The target is a nucleoside hydrolase from Mediterraneibacter.

Target sequence: MVMMGGTIAMRGNVSPMGEANVTGDPEACDKVFLSGMDVTAVGLDVTMKVRLKREHMEWLNRRRSARAAKAVSFLNRALEYYWYGNQMQNYCIDDCPLHDPLAAMYAGTTGILRTETRRARVECEGTYTRGMIVTDLREHPIPGGDIHFAVEADADRAIREFLSAFWEEESNKTV

Starting minibinder sequence: SSREEKIAVATSAMLATAYLGQLMKRSDREEREKIYEEAEKKIEKLRKQVEELGDEEAEELFKELRELLEEAR

This is the structural model for those sequences.
Amino acid sequence: MVMMGGTIAMRGNVSPMGEANVTGDPEACDKVFLSGMDVTAVGLDVTMKVRLKREHMEWLNRRRSARAAKAVSFLNRALEYYWYGNQMQNYCIDDCPLHDPLAAMYAGTTGILRTETRRARVECEGTYTRGMIVTDLREHPIPGGDIHFAVEADADRAIREFLSAFWEEESNKTV
Amino acid sequence: SSREEKIAVATSAMLATAYLGQLMKRSDREEREKIYEEAEKKIEKLRKQVEELGDEEAEELFKELRELLEEAR
């Protein structure tokens, strides 16, 4: 199982230590961690580092395949909508982090992320910590799930993987 | 709509674009149907959240997206 959610070393985005997807239902996420399933969590630790930039789109716009024309036109419009929204709120942003797309791509292409296994639980009760993923790095950790956390991304390869469907039929490879 | 709402819409569109890419790479009909069903399920949930915001531009993005997914199915 590959999920988009959480953070173990990066700040939260809905609270100091909580990421939106995990904080939305911490009890459910804790049950998943305790389930015995093979779980990989793709969280803010990597998704904040994999960013689609205007220069990537400028490159793609010149090279996209004819059959990908509508999909690339849609992607350009979605990105302009994203950037317009940030500008309307006085944010100067010229890129877009790939949150859920990164997790979806990892399920099919395992070489874009490096994982480390950690004993973990989800904090369900704390006033300031509800939704925090609690990893225990001690030699004798608490009972919990052993979860594969994405800790590093090949950002350039991940971006090329994301775009590869739209410019060449067989190329998912990076240089 | 708020910054958070526009970011959520754009994030959904990026996820949908990832599914479009997967559909365009696969030739096996059974595999493509599974990808389409997963994409449809996730995108419909997000579209309903966007519809509640009343943002016409966002609604047009999701309408076009559904057409692209159907064409790629």

All structures and binding outcomes described here are computed, and none has been measured experimentally.

The first design, D55S, is predicted to be neutral, so the starting sequence remains the current lead. Binder Asp55 lies against target Tyr81 and hydrogen bonds to it, whereas the shorter serine makes no lasting contact. This loop interaction appears dispensable.

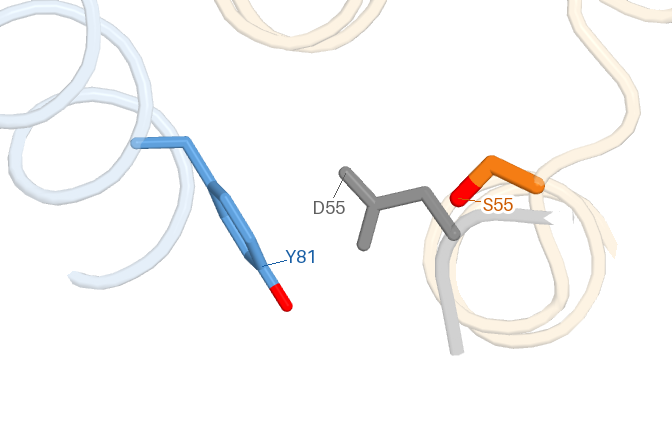
D55S beside target Tyr81, with the old side chain in gray, the new one in orange and target residues in blue. These views use one predicted model apiece and draw its polar contacts as dashes; some don't hold up in repeat predictions, and the text doesn't count them.

K6R/I7T/D55E/L61N leaves predicted binding about the same and is not kept. Binder Arg6 reaches beyond target Tyr81 to hydrogen bond with Asn86 and Gln89, and binder Glu55 preserves the bond to Tyr81. However, Thr7 only grazes target Tyr82, and Asn61 retains target Phe74 but gives up Arg77, Ala78 and Tyr81. New polar contacts may offset lost hydrophobic packing.

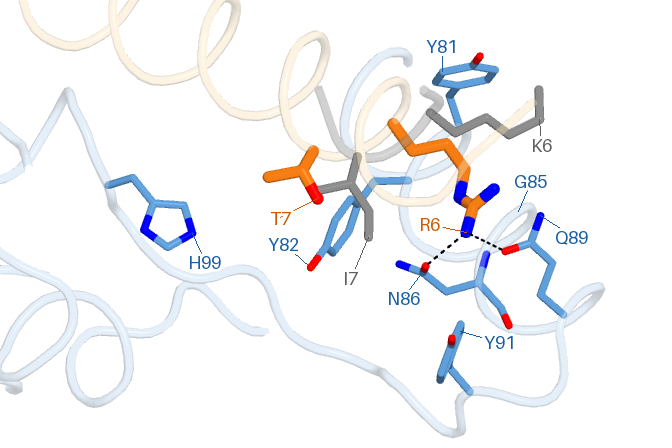
K6R and I7T with target Tyr81, Tyr82, Asn86 and Gln89.

For Q22H the prediction is no change, and the current lead stands. Binder Gln22 hydrogen bonds to the backbone of target Ala104, while histidine merely brushes Ala104 and Met105, suggesting that the bond contributes little.

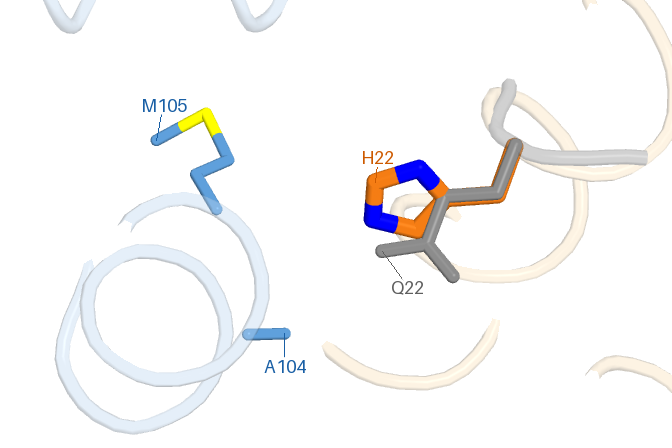
Q22H near target Ala104 and Met105.

L65K/L68M brings a large predicted loss and is discarded. Both leucines, on the binder's third helix, cover target Phe74, and Leu68 also meets target Lys70. The edited binder cannot be placed reliably, so its contacts are unknown. A charge introduced into a hydrophobic patch is a plausible cause, although the two edits are not tested separately.

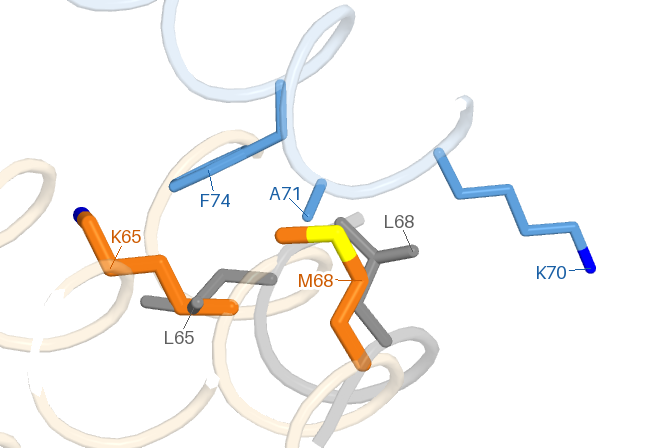
L65K/L68M with target Lys70, Ala71 and Phe74.

The E64R design is predicted to bind more weakly and is set aside. Binder Glu64 rests on target Phe74 and forms a salt bridge with Arg77. Arginine keeps the ring contact but brings a positive charge close to Arg77, probably turning attraction into repulsion.

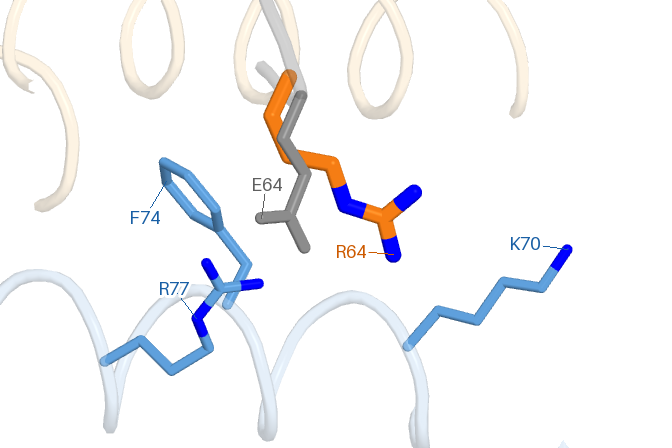
E64R with target Lys70, Phe74 and Arg77.

E64Y/L68Y is predicted to be deleterious and is dropped. Binder Tyr64 keeps neither the salt bridge to target Arg77 nor the packing on Phe74, and binder Tyr68 leaves target Lys70 and Phe74 to skim Arg67. Distant binder Arg3 also loses contacts, so the bulky rings may displace the whole binder.

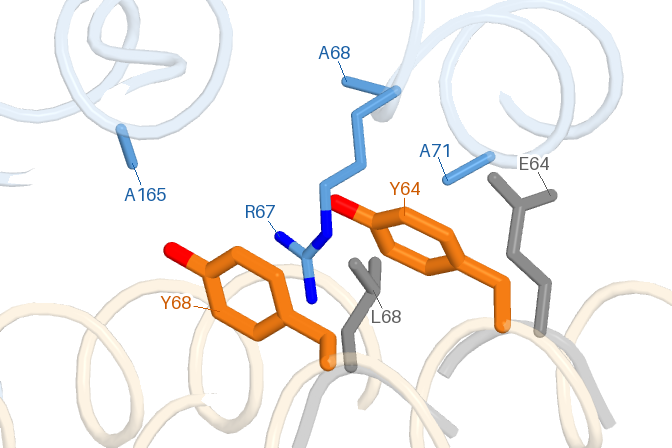
E64Y/L68Y near target Arg67, Ala68 and Ala71, with the old binder laid onto the new pose.

T11D, on the first helix, gives a predicted gain and becomes the current lead. Binder Thr11 scarcely reaches target His99, and the aspartate has no stable partner either. The contacts do not explain this result.

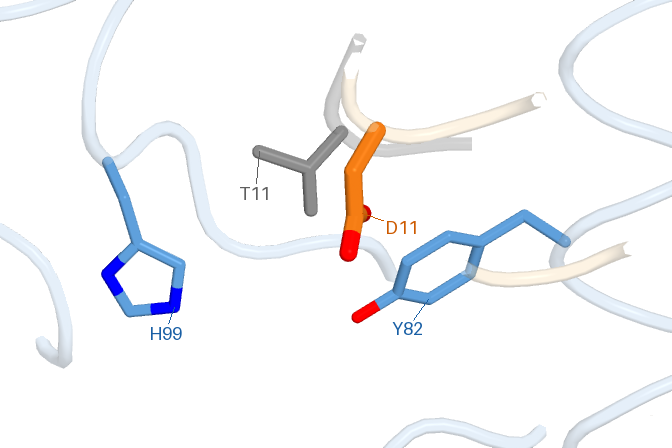
T11D beside target Tyr82 and His99.

With K45E the binder is predicted to bind more weakly, and lysine is retained. Neither side chain at this second-helix position holds a target contact in these models. The charge reversal might act over a longer range, but no direct interaction accounts for the loss.

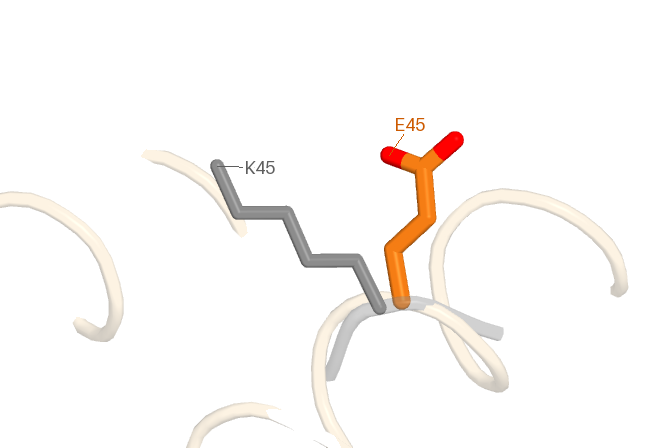
K45E, with no target residue close enough to be drawn.

A13L/S27E is predicted to be beneficial, and both edits are carried forward. Binder Leu13 keeps alanine's contact with target Phe74 and extends to Ala78, while Glu27, in a binder loop, loses serine's contact with target Lys173. Fuller hydrophobic packing is a reasonable explanation, though neither edit is isolated.

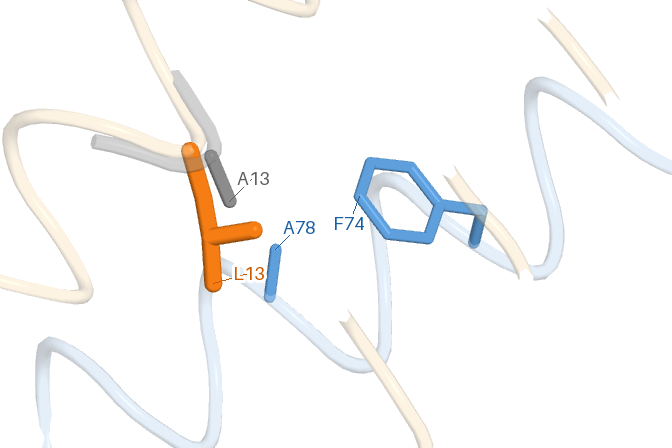
A13L with target Phe74 and Ala78.

The A10G design is predicted to bind more tightly and takes over as the current lead. Binder Ala10 sits against target Tyr82, which glycine hardly touches. Its neighbour Asp11, however, now settles against target Tyr82 and His99 and hydrogen bonds to the His99 backbone. Glycine usually costs helix stability, but removing the methyl group may let this stretch approach the target more closely.

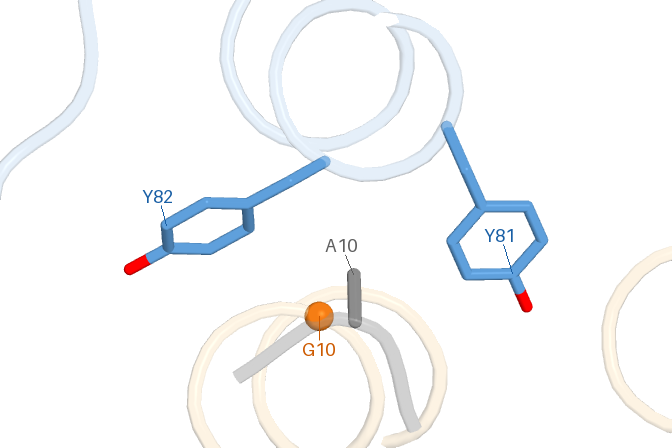
A10G beside target Tyr81 and Tyr82.

R3E/K6R/L23V/K25Q yields a predicted gain, and all four edits enter the current lead. Binder position 3 shifts from target Met88 to Gln89, and binder Arg6 adds hydrogen bonds to the side chain and backbone of target Tyr81. Where Lys25 bonds to target Ser164 and touches Ala165, Gln25 bonds to target Ser65 and the backbones of Ser164 and Ala165, and lies against Phe166. Position 23 has no lasting contact before or after. Richer hydrogen bonding at both ends of the helix may be responsible, but no single edit can be credited.

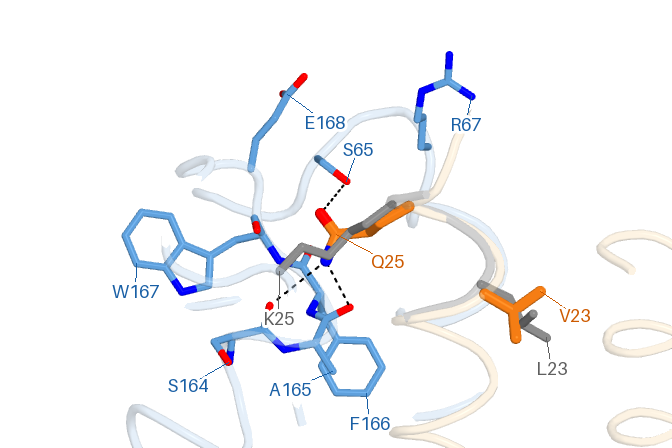
K25Q and L23V with target Ser65, Ser164, Ala165 and Phe166, the old binder laid onto the new pose.

M14E/K45Y is predicted to be strongly deleterious and is rejected. Binder Met14 fills a hydrophobic pocket formed by target Leu75, Ala78, Leu79, Tyr82, Leu98 and Phe162, of which glutamate keeps only Leu79, Tyr82 and Phe162. Binder Lys45 by now forms a salt bridge with target Asp100, which tyrosine cannot reproduce. Burying a carboxylate and breaking the ion pair could both contribute.

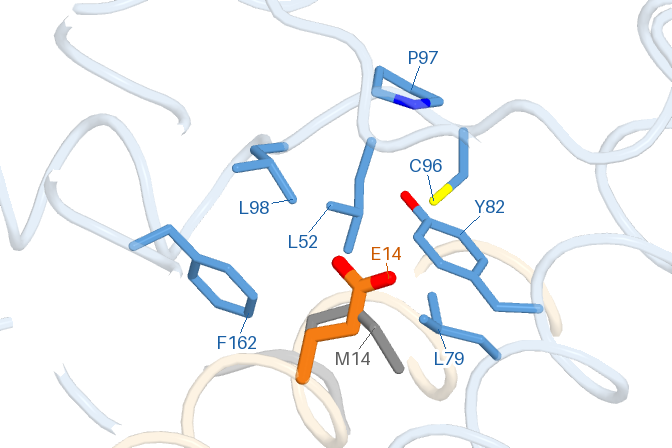
M14E among target Leu79, Tyr82, Leu98 and Phe162.

The design carrying E3N/G10A/D11S/R26K is predicted to bind far more weakly and is not adopted. Binder Ala10 again presses on target Tyr82, as well as Tyr81, while Ser11 lacks aspartate's hydrogen bonds to the backbones of target His99 and Asp100. Binder Asn3 trades target Gln89 for a backbone bond to Gly85, and Lys26 loses only glancing contacts. Disruption around binder positions 10 and 11 would fit the earlier predicted gains there, although the other edits may share the cost.

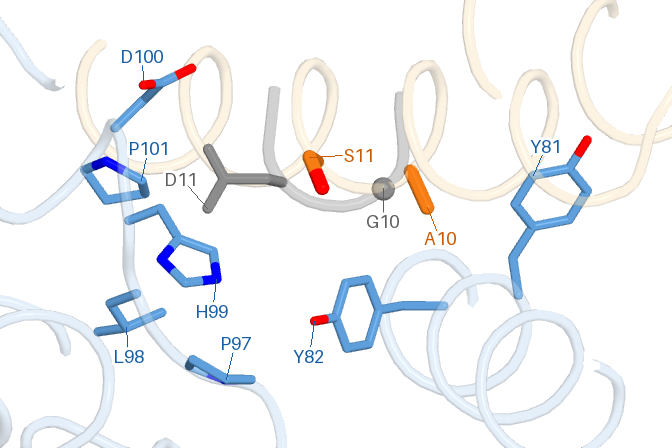
D11S and G10A with target Tyr81, Tyr82, His99 and Asp100.

E3D/G21A/E27Q/D55G produces a predicted loss, leaving the current lead in place. Binder Glu27 has acquired a salt bridge with target Arg67, which glutamine exchanges for a backbone bond to target Glu170. Gly55 gives up the bond to target Tyr81, Asp3 moves from target Gln89 to Met88, and binder position 21 stays in marginal contact. The cause cannot be assigned among these changes.

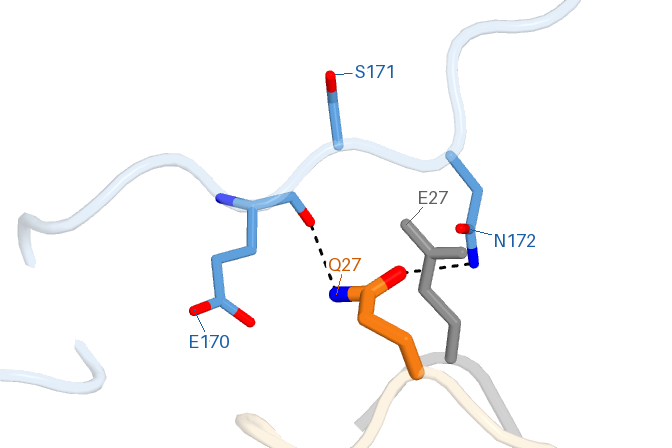
E27Q near target Glu170, Ser171 and Asn172, with the old binder laid onto the new pose.

For M14Q/T17Y the predicted loss is large, and neither edit is kept. Binder Gln14 only skims the pocket that methionine fills. Tyr17 retains threonine's contacts with target Phe74, Leu75 and Phe166 and adds Phe162, but binder Asp11 loses its bonds to the target backbone. A polar residue in the pocket, a ring that props the helix away, or both may be at fault.

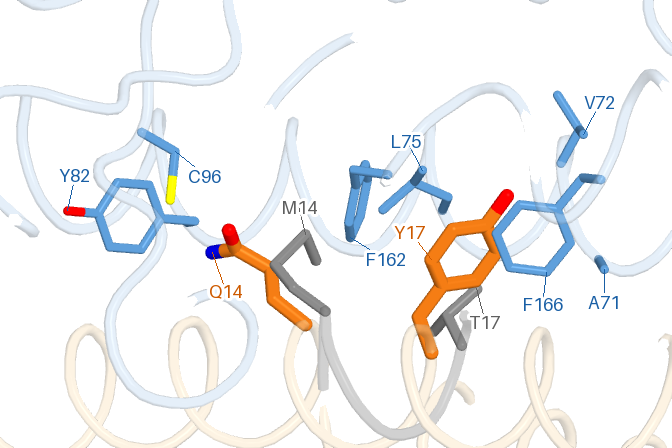
M14Q/T17Y with target Leu75, Tyr82, Phe162 and Phe166.

E4D is predicted to be neutral and is not retained. Binder position 4 exchanges packing on target Val14 for a hydrogen bond to Gln89, while binder Arg6 loses a bond to target Tyr81. These changes appear to balance.

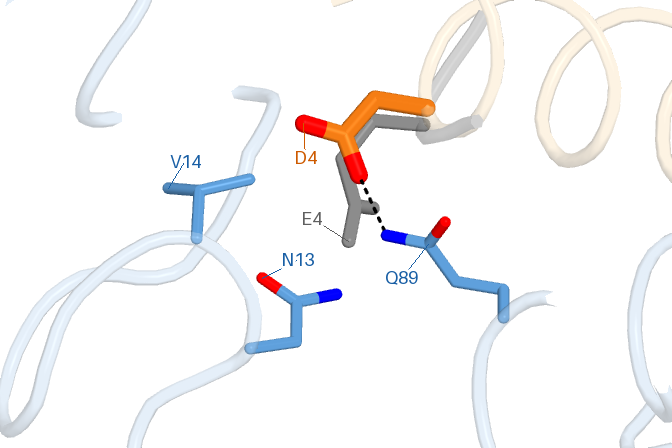
E4D with target Asn13, Val14 and Gln89.

E27K has little effect on predicted binding, so glutamate stays. Lysine loses the salt bridge to target Arg67 but still lies against it, and the backbones of binder Met24 and Arg26 gain hydrogen bonds to that arginine. The loop seems able to compensate for a reversed charge.

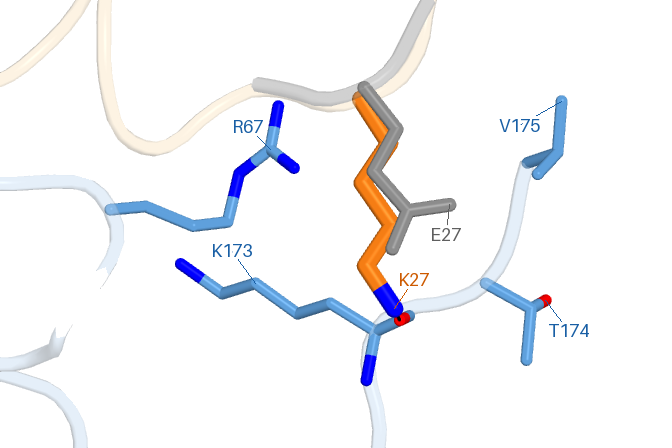
E27K with target Arg67, Lys173, Thr174 and Val175.

The best design overall combines R3E/K6R/A10G/T11D/A13L/L23V/K25Q/S27E. It is predicted to bind far more tightly than the starting binder, and its interface is modelled with confidence.

Final sequence: SSEEERIAVGDSLMLATAYLGQVMQREDREEREKIYEEAEKKIEKLRKQVEELGDEEAEELFKELRELLEEAR

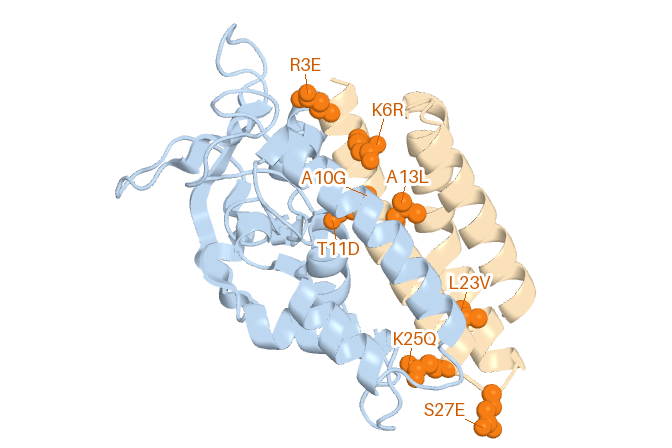
The final complex, with the target in pale blue, the binder in pale orange and side chains that differ from the start as orange spheres.

Against this target, the predictions favor a hydrophobic centre supplied by the binder's first and third helices. Met14 occupies the pocket around target Leu79, Tyr82 and Phe162, while binder Leu13, Thr17, Leu61, Leu65 and Leu68 surround target Phe74. Beside this centre, they favor glycine at binder position 10 and aspartate at 11, a pairing that appears to bring the carboxylate to the backbone of target His99 and Asp100. Position 64 is best left acidic, opposite target Arg77, and position 45 basic, near target Asp100. Binder Arg6 and Gln25 supply hydrogen bonds at either end of the first helix, though their predicted benefit is seen only as part of a group.

Binder positions 4, 22, 27 and 55 tolerate the single edits tried, so a visible hydrogen bond or salt bridge is not necessarily an important one. The predictions disfavor charge reversal at positions 45 and 64 and, with the caution due to combined edits, polar or charged residues at 14, lysine at 65, and bulky aromatic rings at 17, 64 and 68.